# A minibinder against a gamma-butyrobetaine hydroxylase-like domain

An asparagine on one of the target's strands is the meeting point for a tyrosine, a glutamine and an isoleucine from a 68-residue minibinder. The target is Gamma-butyrobetaine hydroxylase-like N-terminal domain-containing protein. Every structure here, and every gain, loss or tie, is computed rather than measured.

Target sequence: MLSNDLASAGVSAMPSPPKLRQLERRETDMVLRWKDDSEHTLTYVEMRYWCPCANCKPRREVASRAKALRDEIDRLRNEKPKAENVGGYGIRFTFNSGCNSGIWSTDRLHAIATGSPEPDSL

Starting binder: SEEELIALLREILKQAGPGVYDYEDGEVNWDKLSPEQRRIVQYVKDRMSPEAFKKAVQDVAINMHADQ

The binder meets the target in two regions. Its loop spanning P18 to D25 runs beside target residues K19 to Q22, with binder Y23 reaching across to that asparagine, N85. Its third helix and the loop after it bring Q58, A61, I62 and N63 against target L23, R25 and the strand carrying N85. Each variant makes one substitution in the running best, which at first is the starting binder.

## The binding loop and helix 3

Does Y21V weaken or strengthen the binder's modelled grip on the target?

Prediction: It strengthens it, and this variant becomes the running best. In the binder's loop, Y21 rests against target Q22, whereas valine only grazes target R21. Next door, binder D22 gains a salt bridge to target R21. Since valine makes so little contact itself, the benefit may be indirect, with a compact, branched side chain helping to position the loop.

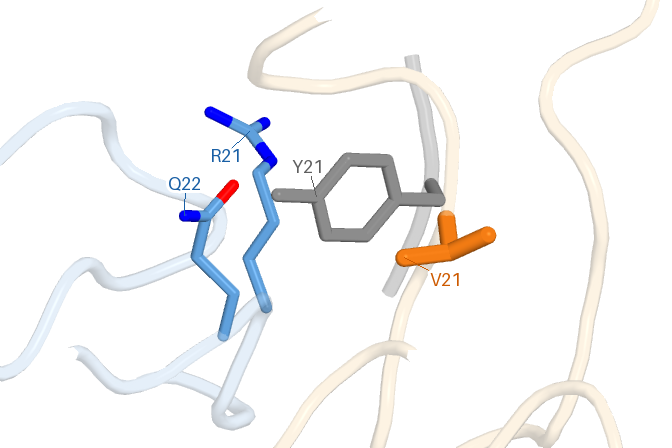
Y21V is shown beside target R21 and Q22, with the old side chain gray, the new one orange and target residues blue. In every panel, a dashed line is a polar contact in that particular model; a bond that most other predictions lack is treated as absent in the text.

Is the K55R variant expected to be worse at binding than the running best?

Prediction: No, it is about equivalent, and K55 stays. Lysine and arginine both just brush target N85 from helix 3. The substitution preserves the positive charge and adds no interaction, which fits the flat result.

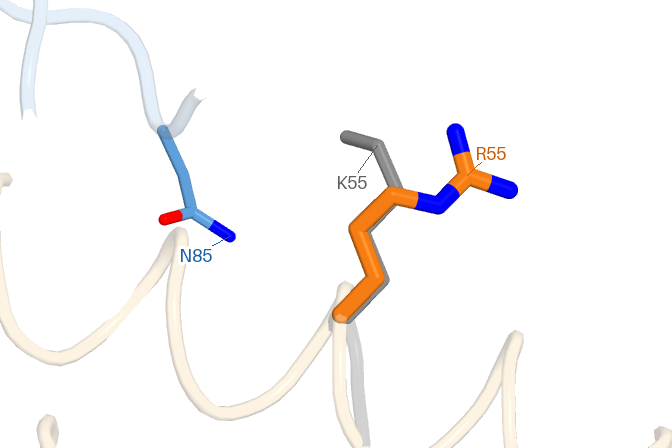
K55R is shown near target N85.

What is the call on A61T: keep, cut or indifferent?

Prediction: Cut; computed binding worsens sharply. Binder A61, in helix 3, shares a backbone hydrogen bond with target L23, and the threonine variant cannot be placed reliably on the target. Such a bond requires the two main chains to approach closely, so there may be too little room for a branched side chain.

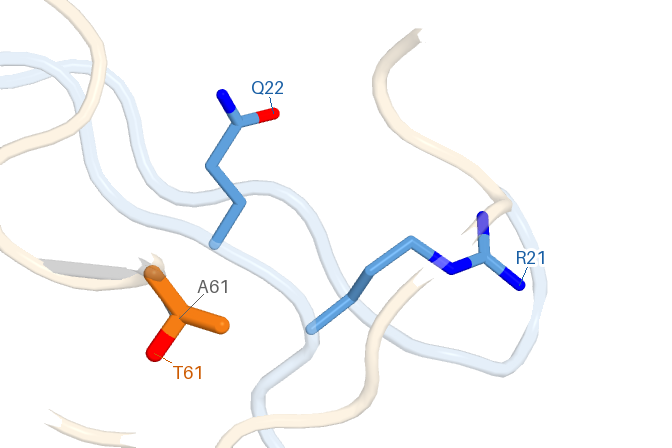
A61T is shown with target R21 and Q22.

## Along the target's strands

If we swap in E24G on the binder, does the model hold onto the target any differently?

Prediction: Yes, its hold weakens, so the glutamate stays. This loop residue lies against target K19 and T106 and hydrogen bonds to T106 and the backbone of target L20. Glycine retains only the main-chain pairing with L20. The lost side-chain contacts appear to outweigh any relief from removing a negative charge near target D107, and glycine may also loosen the loop.

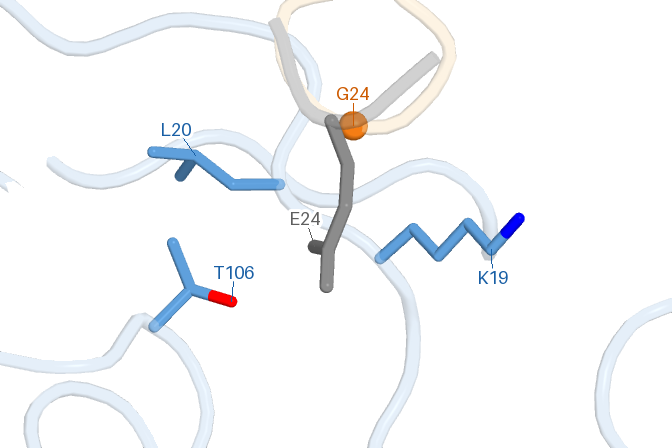
Binder E24G is shown with target K19, L20 and T106.

Would H65D be predicted to mature affinity?

Prediction: No, affinity stays about flat, and H65 is retained. In the loop after helix 3, the histidine leans on the target's E24. Aspartate instead lies against target R25, forming a salt bridge and a hydrogen bond to its backbone. These may only repay the lost contact and the cost of stripping water from charged groups.

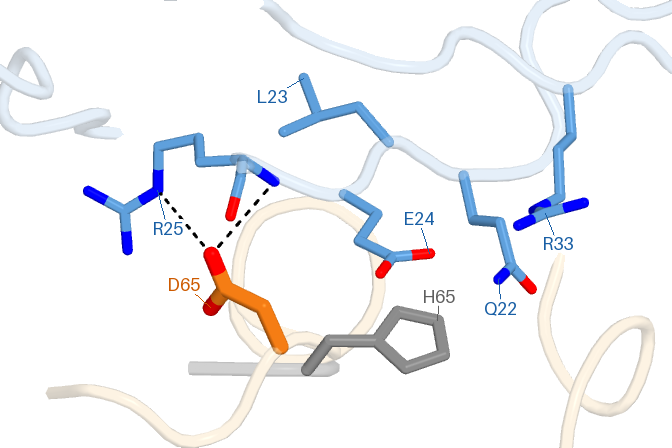
H65D is shown with target Q22, L23, E24, R25 and R33.

Does the V21A variant lose or gain computed affinity relative to the running best?

Prediction: It loses affinity, and V21 stays. Both side chains make only glancing contact with target R21, so the contacts do not explain the difference. One possibility is that valine, which favors an extended backbone, supports the loop's shape better than alanine.

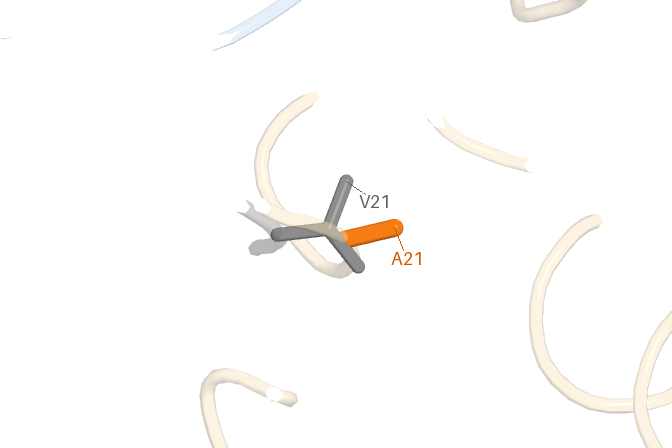
V21A is shown with no target residue close enough to be drawn.

Does Q58F loosen or tighten the predicted grip?

Prediction: It loosens it greatly, and the variant is dropped. From helix 3, binder Q58 sits against target N85 and hydrogen bonds to it. With phenylalanine, no dependable bound arrangement emerges. The ring cannot supply that hydrogen bond, and its rigid bulk may crowd the target's strand.

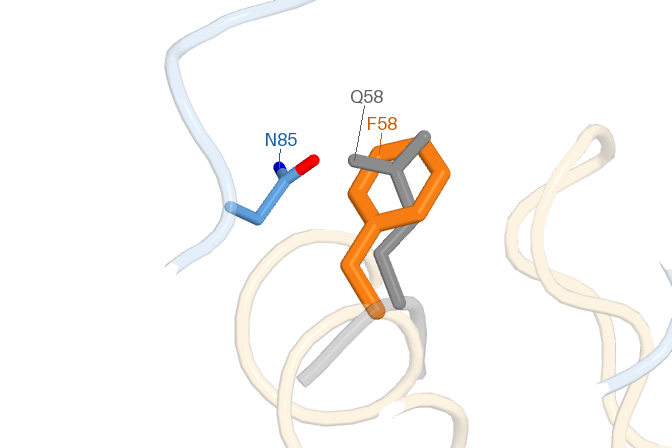
Q58F is shown beside target N85.

Is the I62Q variant modelled as worse at binding than the running best?

Prediction: Yes, it is far worse, so I62 remains. This helix 3 isoleucine nestles among target L23, A83, E84, N85 and I91, while the glutamine variant has no trustworthy placement. The leucine, alanine and isoleucine make that patch substantially nonpolar, and it probably offers a polar amide little in return for leaving water.

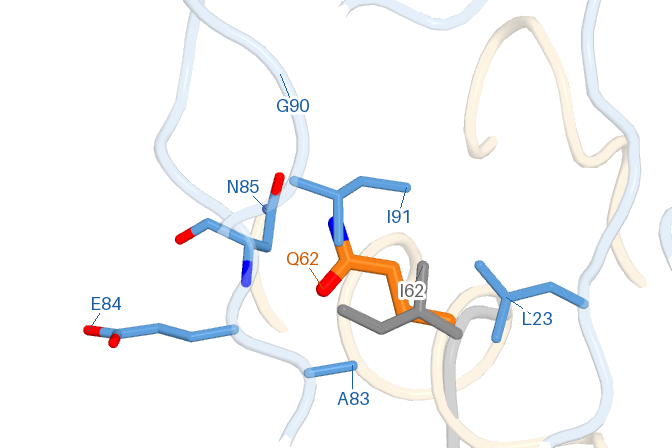
The I62Q variant is laid onto the earlier design's pose, with target L23, A83, E84, N85, G90 and I91.

## Around target R21 and Q22, and farther out

Should V21E be kept, cut or treated as indifferent?

Prediction: Cut; expected binding worsens. Where valine skims target R21, glutamate skims both R21 and Q22 without forming a salt bridge. Binder D22 loses its bridge to target R21 and binder H65 leaves target E24, although binder E24 gains contact with target L20. Another acid may disturb this already acidic loop. Valine's advantage over tyrosine, alanine and glutamate suggests that shape matters here more than direct contact.

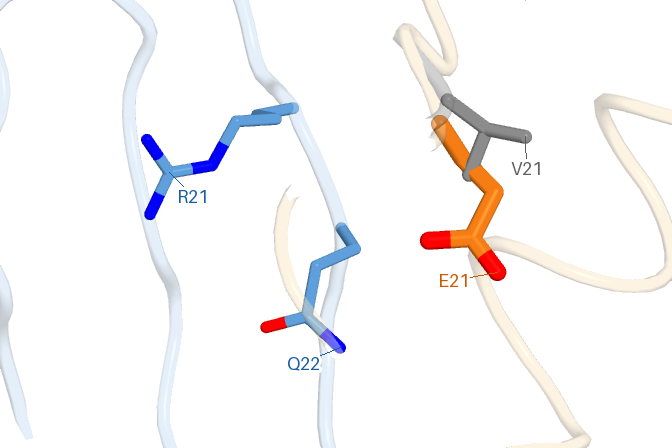
V21E is shown with target R21 and Q22.

With G19R swapped in, is the binder expected to hold on any differently?

Prediction: Yes, it holds on better, and G19R joins Y21V in the running best. The loop glycine makes a backbone hydrogen bond to target Q22. Arginine gives this up and reaches target D37 for a salt bridge, despite coming near the positive charge of target R21. Binder P18 and V21 now settle against target Q22, and binder D59 hydrogen bonds to target N85. Meanwhile, binder Q58 and H65 lose their packing against target N85 and E24, respectively. The new charge pair plausibly drives the gain, though the surrounding shifts may contribute.

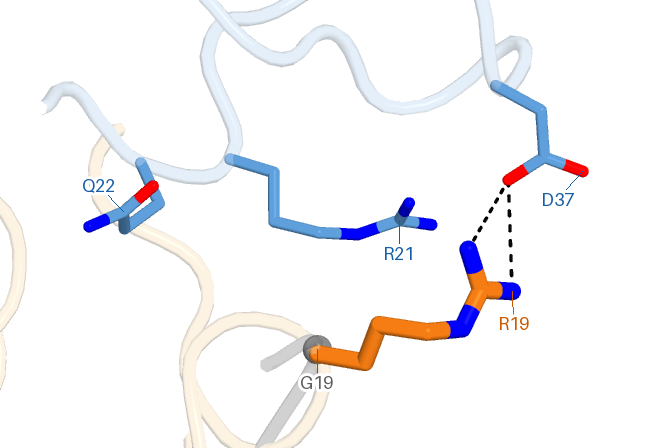
G19R is shown with target R21, Q22 and D37.

Would Y43F count as affinity-maturing in the model?

Prediction: No, affinity is essentially level, and Y43 stays. Neither ring makes lasting contact with the target from this position in helix 2, so the tyrosine hydroxyl seems to matter little to the interface.

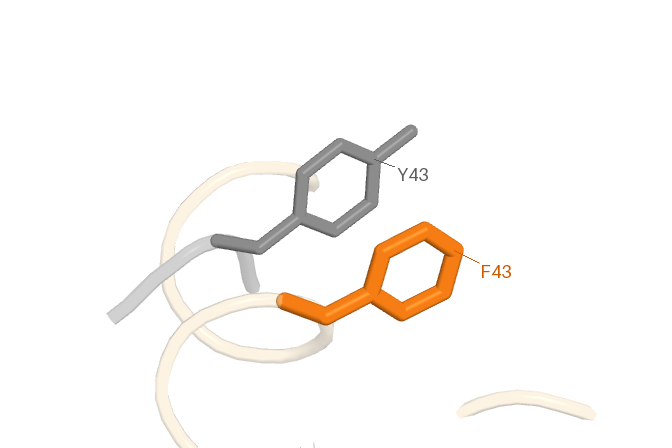
Y43F is shown with no target residue near enough to be drawn.

Does P18E lose or gain predicted affinity against the running best?

Prediction: Neither, so P18 is retained. The loop proline rests on target Q22. Glutamate keeps that contact, touches target R33, and forms a salt bridge and a backbone hydrogen bond with target R21. Binder Q58 and H65 regain their packing, while binder D59 loses its bond to target N85. The added contacts bring no clear benefit, perhaps because the loop gives up proline's rigidity.

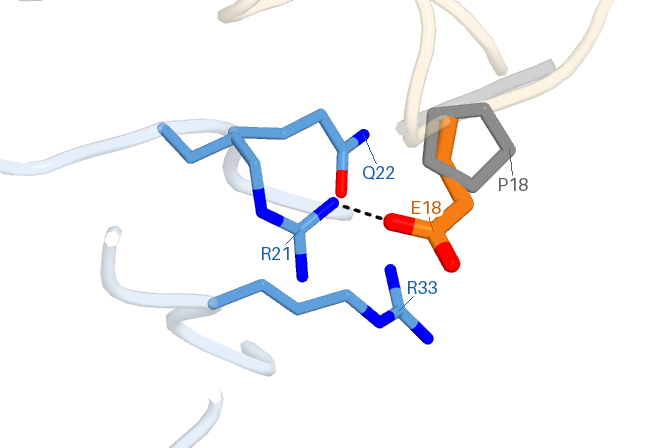
P18E is shown with target R21, Q22 and R33.

Does A66W weaken or strengthen the computed grip?

Prediction: It weakens it, and A66 stays. In the binder's terminal loop, alanine has no persistent target contact, and tryptophan only brushes target Q22, L23 and E24. Binder Q58 and A61 gain packing against target N85 and Q22, respectively, while binder D59 loses its bond to N85. These shifts offer no clear explanation, but the large ring apparently finds no pocket.

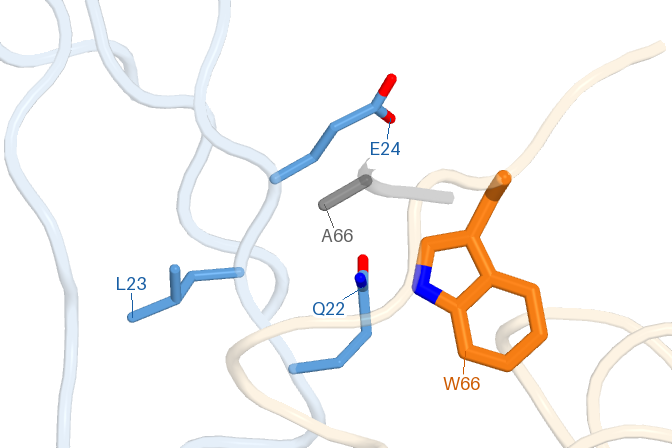
A66W is shown with target Q22, L23 and E24, with the old binder laid onto the new pose.

## The loop's tyrosine and the target's lysines

Is the Y23L variant predicted to bind worse than the running best?

Prediction: Yes, much worse, and Y23 is kept. The binder's tyrosine pairs its backbone with target L20 and R21, lies against target L20, N85, I91 and T106, and hydrogen bonds to N85 and the backbone of target G90. The leucine variant yields no convincing complex. Leucine is nonpolar but lacks the flat ring, reach and hydroxyl, any of which may be needed.

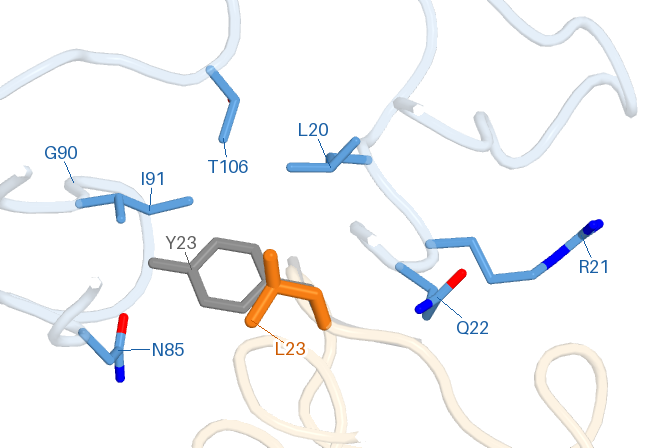
Y23L is shown with target L20, R21, Q22, N85, G90, I91 and T106.

What is the verdict on D25S: keep, cut or indifferent?

Prediction: Cut; modelled binding falls steeply. In the loop, binder D25 forms salt bridges with target K19 and K35, whereas neutral serine has no stable target contact. Binder H65 also regains contact with target E24, and binder D59 loses its bond to target N85. Losing the charge pairing with the lysines is the likeliest cause.

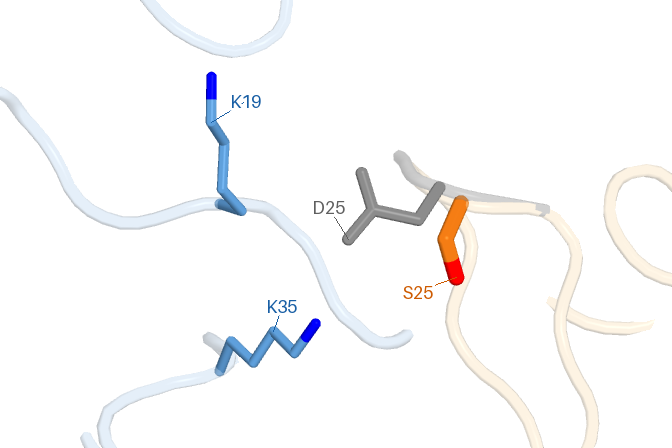
D25S is shown with target K19 and K35.

If D25W goes in, does the predicted hold on the target change?

Prediction: Yes, it slackens, so D25 stays. Tryptophan trades the aspartate's salt bridges for a faint contact with target K35, and binder E24 loses its hydrogen bond and packing with target T106. Both substitutions at this position point to a need for negative charge. The contacts do not establish why tryptophan costs less than serine.

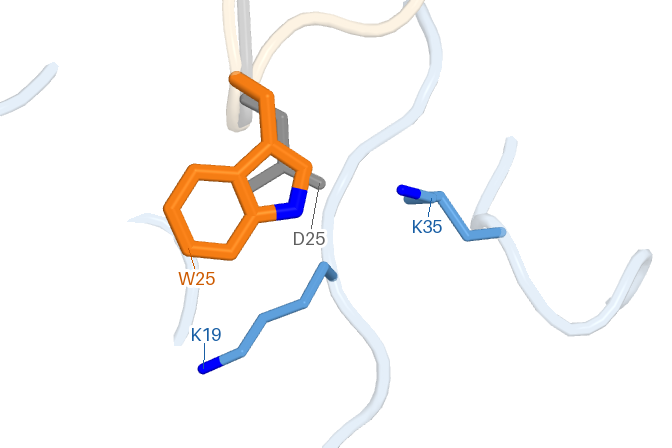
D25W is shown with target K19 and K35.

## Along helix 3

Is E51D expected to be an affinity-maturing substitution?

Prediction: No, affinity stays about the same, and E51 remains. Neither acid engages the target consistently from this part of helix 3. Binder H65 picks up contact with target E24 and binder D59 loses its bond to target N85. The same shifts accompany D25S, which suggests that they do not account for that variant's large drop.

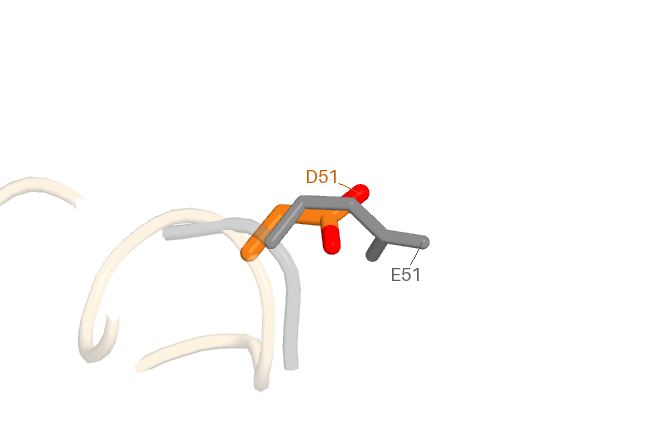
E51D is shown with no target residue close enough to be drawn.

Does the Q58E variant lose or gain modelled affinity relative to the running best?

Prediction: There is neither gain nor loss, and Q58 stays. Glutamate is similar in size to glutamine and keeps the hydrogen bond to target N85. Set beside Q58F, this suggests that a flexible hydrogen-bonding side chain suits the position, whether neutral or acidic.

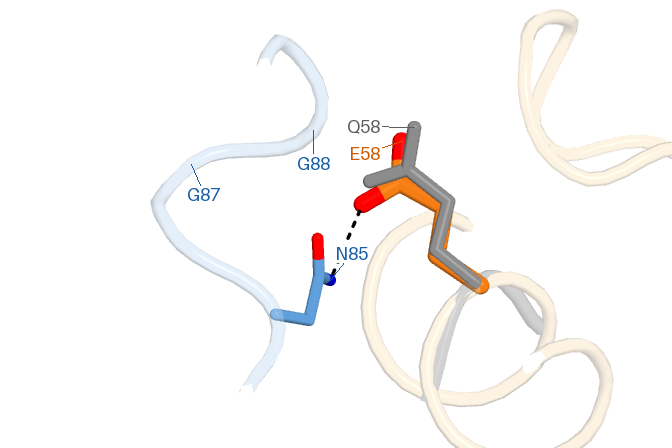
Q58E is shown with target N85, G87 and G88.

## The whole interface

The overall best design carries Y21V and G19R. It is predicted to bind far better than the starting binder, with moderate confidence in the modelled interface.

Final binder: SEEELIALLREILKQAGPRVVDYEDGEVNWDKLSPEQRRIVQYVKDRMSPEAFKKAVQDVAINMHADQ

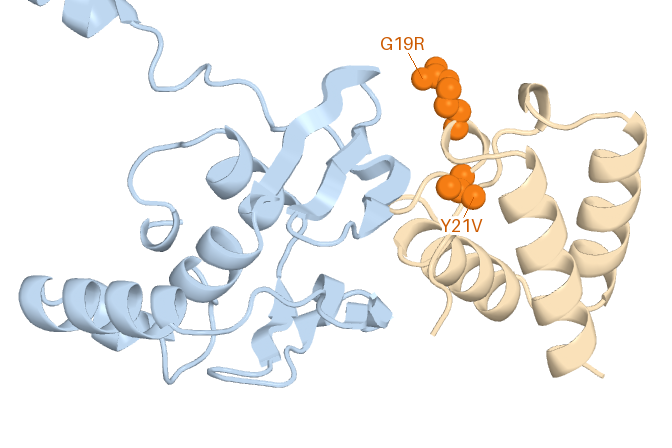
The final complex is shown with the target pale blue, the binder pale orange and the side chains changed by Y21V and G19R as orange spheres.

The predictions favor a binder that pairs its backbone with the target's L20 to L23 strand and anchors side chains around target N85 and I91. On the binder, that means tyrosine at 23, a small alanine at 61, a nonpolar isoleucine at 62, and glutamine or glutamate at 58. They also favor glutamate at binder 24 against target T106 and aspartate at binder 25 facing target K19 and K35. The computed gains come from the same loop, with valine at 21 and an arginine at 19 that reaches target D37.

The substitutions tried at binder 18, 43, 51, 55 and 65 make little predicted difference, even where they add a salt bridge. The predictions disfavor leucine at binder 23, glycine at 24, loss of the charge at 25, and tyrosine, alanine or glutamate at 21. In and after helix 3, they argue against threonine at 61, glutamine at 62, and large aromatic rings at 58 or 66.